# Nanobody variants against an archaeal signal peptidase I

The target was signal peptidase I from an unclassified member of the Euryarchaeota, possibly a single domain of the enzyme. The binder was a 118-residue nanobody.

Target sequence: MFPLARFRVVDDSMEPTLKPGDYVVVNRWAYRFRDPREGEVVLLRSPEGPRFLLKRVVNVVDREKVFVLGDNLERSRDSRHFGPVHRSAILGRVLLTAKP

Starting nanobody: EVQLVESGGGLVQAGGSLRLSCAASGFTLFYQPFGWYRQAPGKQRVVVASIFLLDRTNYPDSVKGRFTISRDNAKNTVYLQMNSLKPEDTAVYYCAKINIGNRRPSHWGQGTQVTVSS

The predicted pose of the binder on its target:
Amino acid sequence: MFPLARFRVVDDSMEPTLKPGDYVVVNRWAYRFRDPREGEVVLLRSPEGPRFLLKRVVNVVDREKVFVLGDNLERSRDSRHFGPVHRSAILGRVLLTAKP
Amino acid sequence: EVQLVESGGGLVQAGGSLRLSCAASGFTLFYQPFGWYRQAPGKQRVVVASIFLLDRTNYPDSVKGRFTISRDNAKNTVYLQMNSLKPEDTAVYYCAKINIGNRRPSHWGQGTQVTVSS
Repeated sequence: MFPLARFRVVDDSMEPTLKPGDYVVVNRWAYRFRDPREGEVVLLRSPEGPRFLLKRVVNVVDREKVFVLGDNLERSRDSRHFGPVHRSAILGRVLLTAKP
Repeated sequence: EVQLVESGGGLVQAGGSLRLSCAASGFTLFYQPFGWYRQAPGKQRVVVASIFLLDRTNYPDSVKGRFTISRDNAKNTVYLQMNSLKPEDTAVYYCAKINIGNRRPSHWGQGTQVTVSS
């Protein structure tokens, strides 16, 4: 698989860091040889349905789970609602953002 | 690496005030819950202030109204303002980063001594 992928931001859960219409470059190999770290913005599979989310890692919990939040706390559905997510749901690390 | 460094401790007369600082590095302070704890000689370490998401704070009755926790995200620093100090406030004070997922301290500073003379 090619390690870099571009995704368009579609919701406001990561405002002001990421706004709808922004693009992110995701390194899909970022976590092949190391774990996610607190503060990193990640692409993850939602535990609640077949979609992808962009969230920030807040804590690593129980060595296998990651507590994630959106930067827009009032408008984000995140680990406050669905609990920590398993590390296998983390698809890559956001490296760059590009405004249209 | 997560690091927490306390400062601002010292000797103060009863009724006085001190402001403790906890400089954080190795992570962004942004969402992290924090607590201030203290340990008097021969006693267990106990919480004296905590700050959670949306700046929600909690204090035990023994310090409520006298102690205030706050944070400055731009400086990556957490503060404890201690007013109306009493000799029973004498202890080593620690700041701690609290893991939001299990609500337990995950990282501690080295501690700073506060001594309140009568």

The site combined target strand residues R56, V58, N59, V61, F67 and L69, loop residues E38, D71, L73 and E74, and the helical R80. Numbering is sequential along each chain and follows no antibody scheme. Every structure here, and every gain, loss or tie in binding, was computed rather than measured.

Each candidate carried changes to the parent sequence, meaning the best nanobody up to that point.

## CDR3 at the target strands and CDR1 at the D71 loop

Our model estimated that I100->Y diminished binding. In the parent sequence, I100 of CDR3 lay against target V58, N59 and F67, and its backbone hydrogen-bonded to N59. The candidate could not be placed reliably on the target, so a poor fit of the larger ring was only an inference.

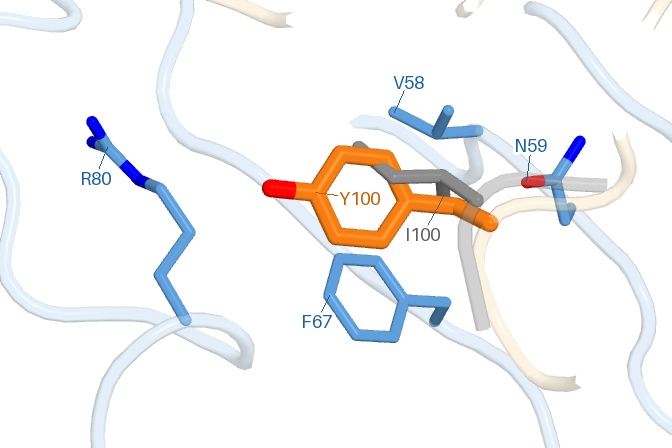
I100->Y near target V58, N59, F67 and R80, with the old side chain gray, the new one orange and target residues blue. Dashes in these pictures mark polar contacts in a single prediction; some don't hold up in repeat predictions, and the text doesn't count them.

Y31->R/I100->V was classed as reducing predicted affinity. Y31 of CDR1 had touched target V58, D71 and L73 and hydrogen-bonded to D71. No dependable complex emerged. A charge may have suited this partly hydrophobic patch poorly, but its effect could not be separated from that of shortening I100.

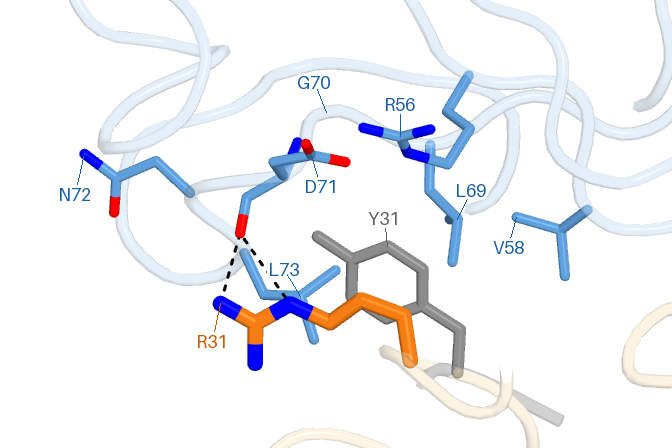
Y31->R among target R56, V58, L69, D71 and L73.

Applied to this binder, F30->R was predicted to benefit binding, and the candidate became the parent sequence. F30 of CDR1 had made no lasting contact, whereas arginine hydrogen-bonded to the backbone of target D71 and rested against L73. Its length and hydrogen-bond donors probably let it engage a loop that phenylalanine had left unused.

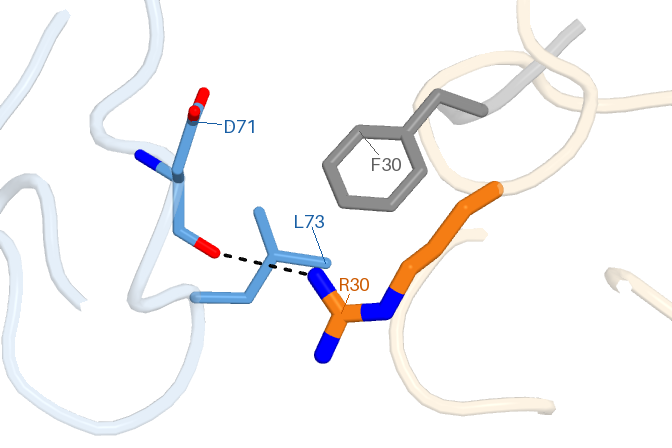
F30->R beside target D71 and L73.

The model estimated that Y31->K/I100->V greatly diminished binding. In the new parent sequence, Y31 met target R56, D71 and L73, while I100 met target N59 and F67. The candidate's placement was uncertain. As with arginine, a positive charge near target R56 and the hydrophobic side chains was a plausible but unisolated cause.

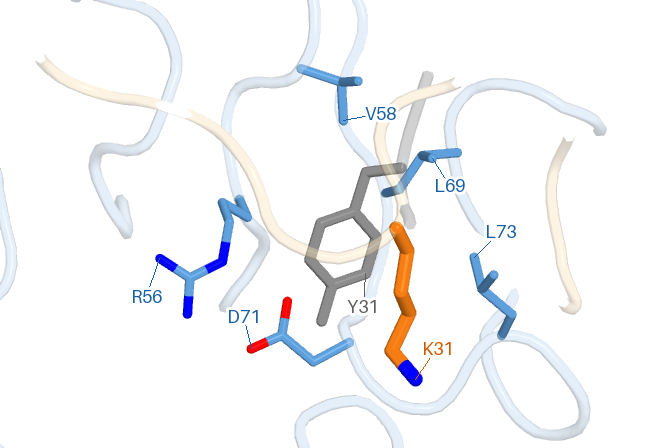
Y31->K with target R56, V58, L69, D71 and L73.

R30->L/I100->S fell into the strongly affinity-reducing class in the prediction. Leucine could not supply the side-chain hydrogen bond from R30 to target D71, and serine offered little to replace isoleucine against target F67. Either loss could have mattered, and there was no trustworthy structure to consult.

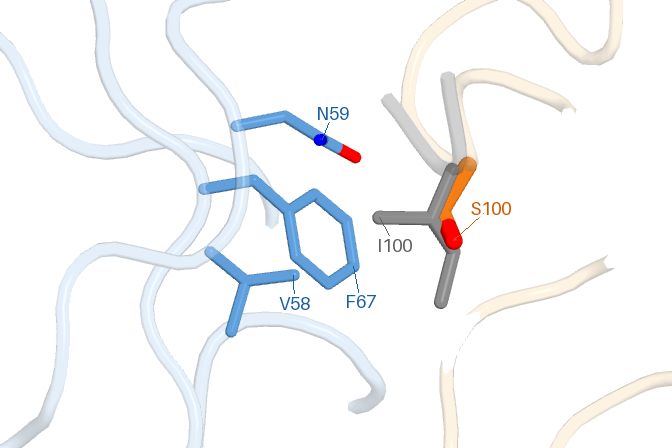
I100->S laid onto the parent's pose, with target V58, N59 and F67.

## The surface around target E38 and N59

Q32->R/K97->L was predicted to be highly detrimental to binding. Q32 of CDR1 had hydrogen-bonded to target N59 and the backbone of V58, and K97 of CDR3 had formed a salt bridge with target E38. The candidate found no clear binding position. Leucine cannot make that salt bridge, a likely cost, although the longer, charged arginine may also have interfered.

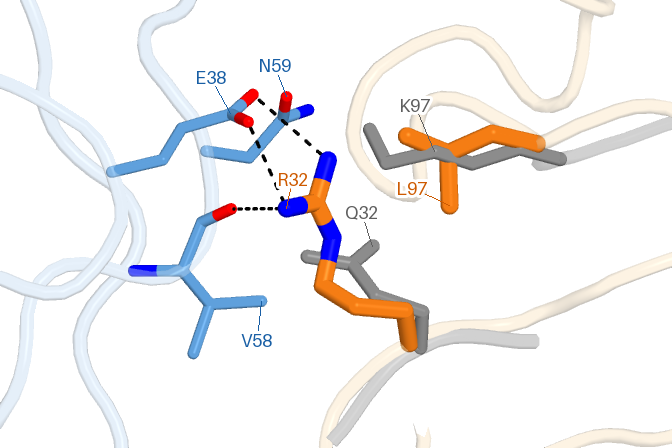
Q32->R/K97->L near target E38, V58 and N59.

Our model estimated that I100->W/G101->S weakened binding. I100 had sat against target N59 and F67, while its CDR3 neighbor G101 only grazed target N59, V61 and F67. The geometry was unresolved, leaving tryptophan's bulk and the loss of glycine's flexibility as possible explanations.

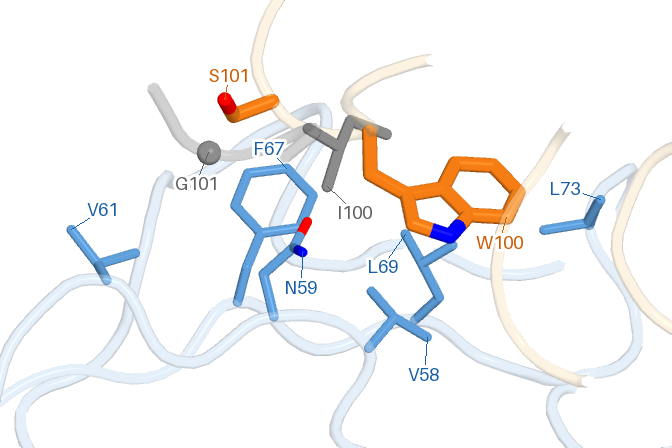
I100->W/G101->S with target V58, N59, V61, F67 and L69.

Q32->S/I100->A was computed to be roughly affinity-neutral, and the parent sequence was kept. Serine lost glutamine's hydrogen bonds to target V58 and N59. Alanine preserved the backbone hydrogen bond to target N59 and still reached F67. This suggested that the Q32 bonds were dispensable and that position 100 could accept a small nonpolar residue.

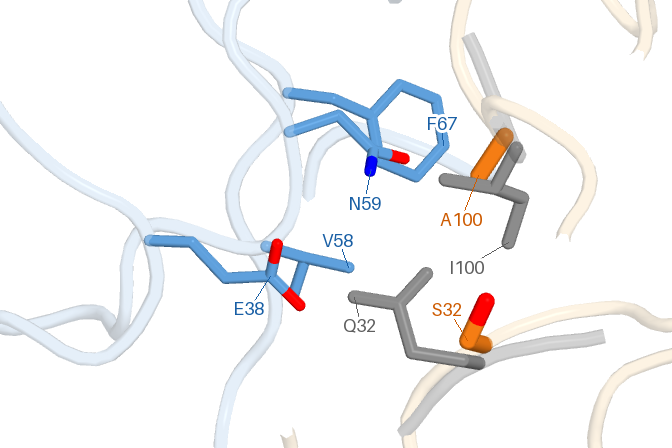
Q32->S/I100->A beside target E38, V58, N59 and F67.

## The hydrophobic face from target V58 to L73

Y31->F/G101->Y was predicted to benefit binding, and both changes were carried forward. F31 kept tyrosine's contacts with target R56, D71 and L73 and added V58 and L69. Y101 lay against target N59, V61 and F67, which glycine had hardly reached. Meanwhile, binder N99 and I100 stopped packing against target N59, and N99 lost its hydrogen bond to the target V60 backbone. Broader hydrophobic coverage apparently outweighed these losses, though neither change was tested alone.

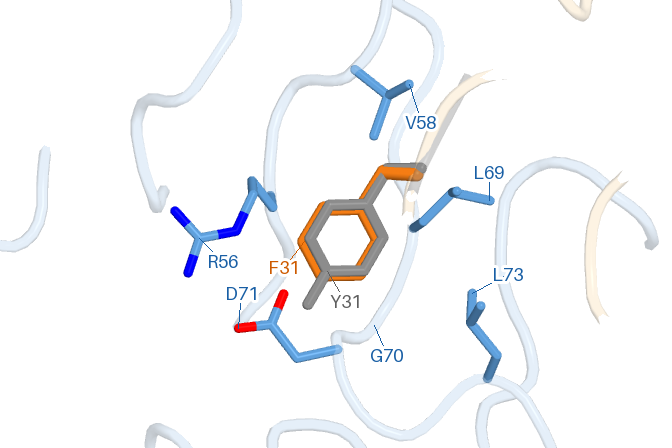
Y31->F among target R56, V58, L69, D71 and L73.

The model estimated that F31->L/N99->L boosted binding, making this the next parent sequence. L31 gave up target R56 and D71 but retained the nonpolar V58, L69 and L73. In CDR3, L99 settled against target N59, which asparagine had only brushed, and binder I100 gained contact with target L69. Together, the leucines may have allowed a closer fit to the strands.

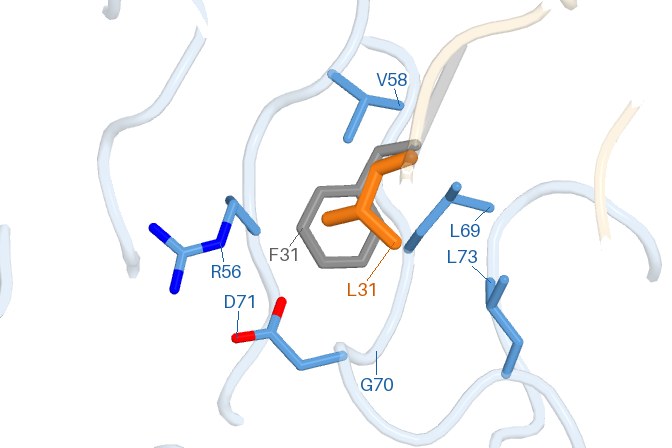
F31->L with target R56, V58, L69, D71 and L73.

R30->S/Y101->F was classed as sharply reducing predicted affinity. R30 had bonded to the target D71 backbone, and Y101 had covered target N59, V61 and F67. No reliable arrangement was found. Serine was probably too short to reach the loop, but removing the tyrosine hydroxyl may also have contributed.

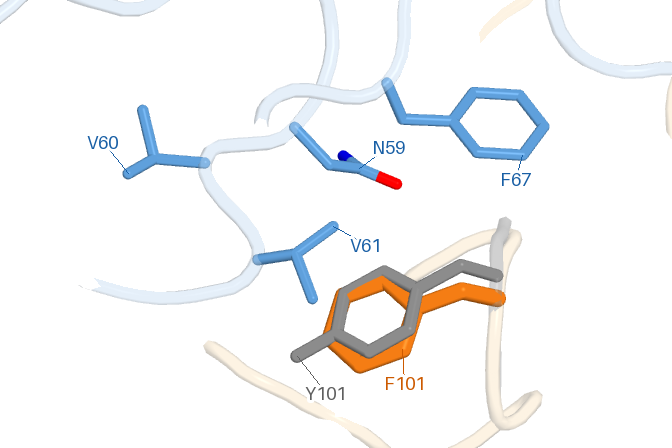
Y101->F laid onto the parent's pose, with target N59, V60, V61 and F67.

Applied to this binder, L99->S/I100->Y was predicted to be very detrimental to binding. Serine kept only a marginal contact with target N59. Y100 retained the backbone bond to target N59 and the F67 contact, but met R80 instead of L69. Binder L31 also lost target L69, and Y101 no longer packed against target N59. Tyrosine at 100 had already fared worse alone, so the ring may have disturbed the surrounding fit.

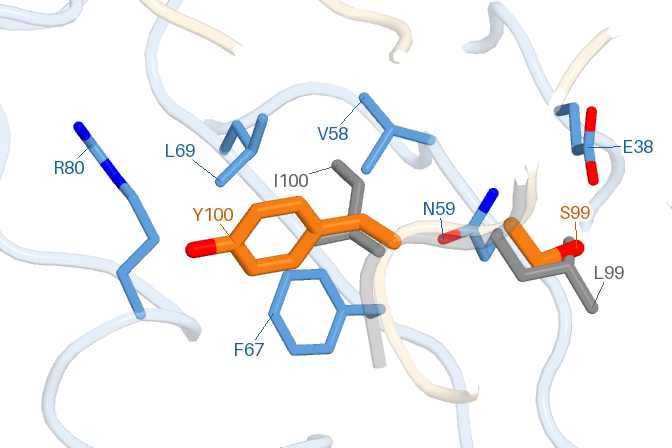
L99->S/I100->Y near target N59, F67, L69 and R80.

Our model estimated that L99->I/Y101->D greatly diminished binding. Isoleucine touched target N59 as leucine had. D101 still reached target V61 and F67 but lost N59. Putting a carboxylate against these hydrophobic residues probably carried a desolvation cost, although an effect of branching at 99 was not excluded.

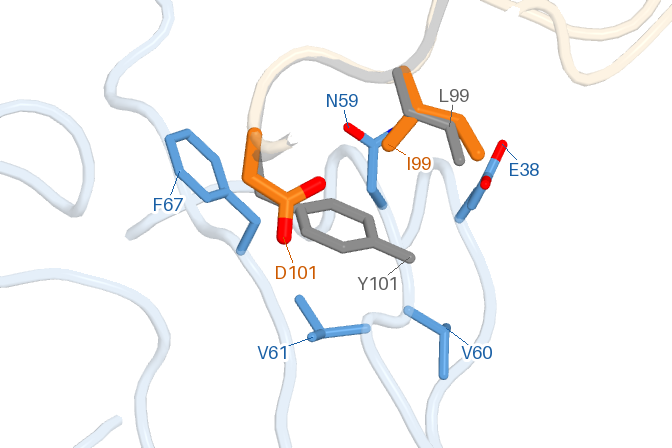
L99->I/Y101->D beside target N59, V60, V61 and F67.

L31->F/I100->Q was computed to be affinity-reducing. F31 regained target R56 and D71 but lost L73. Q100 held the backbone bond to target N59 and the F67 contact while losing L69. Binder Y101 gained a backbone hydrogen bond to target N59, which seemingly did not offset the lost contacts with the two target leucines.

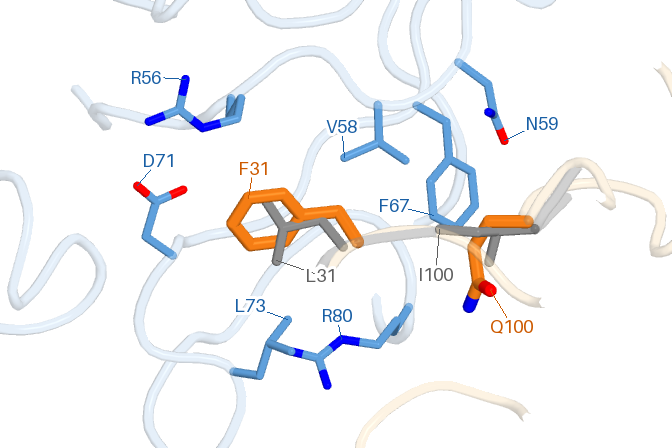
L31->F/I100->Q with target R56, V58, N59, F67, D71 and L73.

## CDR1 and CDR3 across target N59 and L69

Q32->N/F34->L, both in CDR1, was predicted to benefit binding and gave the new parent sequence. The shorter N32 lost the hydrogen bonds to target V58 and N59 and only skimmed those residues. Position 34 made no stable target contact before or after. Binder Y101 gained a backbone hydrogen bond to target N59, hinting at an indirect loop adjustment, but contacts at the changed positions did not explain the gain.

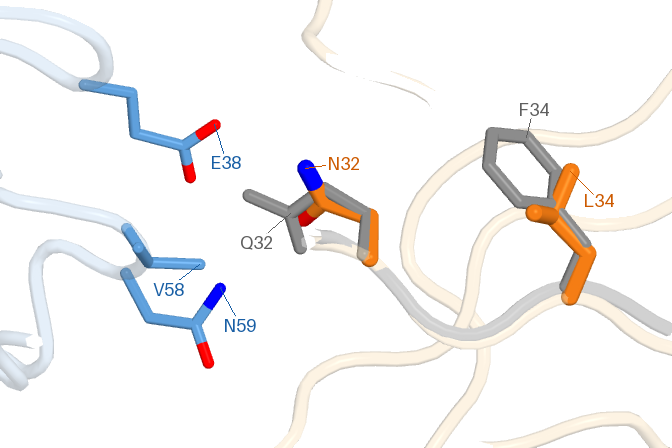
Q32->N/F34->L with target E38, V58 and N59.

The model estimated that L31->K/Y101->R severely diminished binding. L31 had rested on target L69 and L73, and Y101 on target N59, V61 and F67. The candidate could not be positioned with confidence. Both changes brought charge to largely nonpolar patches, a likely liability given the earlier charged variants at these positions.

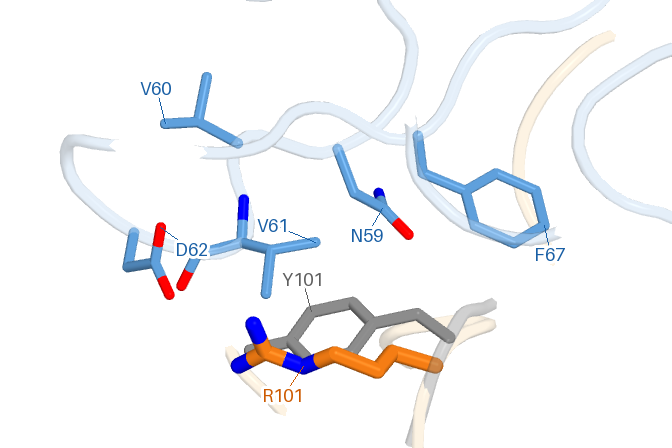
Y101->R laid onto the parent's pose, with target N59, V61, D62 and F67.

## The interface as a whole

The best design was the Q32->N/F34->L candidate, which differed from the start by F30->R/Y31->L/Q32->N/F34->L/N99->L/G101->Y. Its predicted binding was far better than that of the start, and its interface was modelled with confidence.

Final nanobody: EVQLVESGGGLVQAGGSLRLSCAASGFTLRLNPLGWYRQAPGKQRVVVASIFLLDRTNYPDSVKGRFTISRDNAKNTVYLQMNSLKPEDTAVYYCAKILIYNRRPSHWGQGTQVTVSS

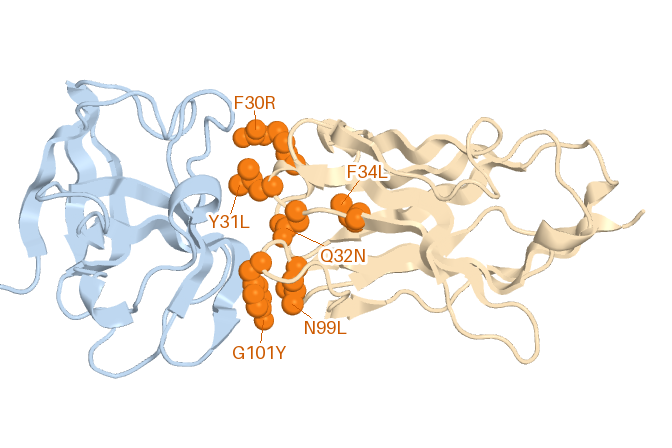
The whole final complex, with the target pale blue, the binder pale orange and side chains that differ from the start as orange spheres.

The predictions favored hydrophobic coverage of the target strands, supported by a few polar anchors. In CDR3, this meant leucine at 99 against target N59, a compact aliphatic residue at 100 against target F67 and L69, and tyrosine at 101 over target V61 and F67. The backbones of 100 and 101 both bonded to target N59. Leucine at 31 covered target L69 and L73, alongside the unvaried CDR2 residues L53, on the same pair, and L54, on target L73 and E74. The favored side-chain anchors were R30 to the target D71 backbone and K97 to target E38, while position 32 did not need its hydrogen bonds.

The predictions disfavored charge at 31 or 101, large rings or polar side chains at 100, and replacement of R30 or K97. Apart from tyrosine at 100, these cautions rested on paired changes.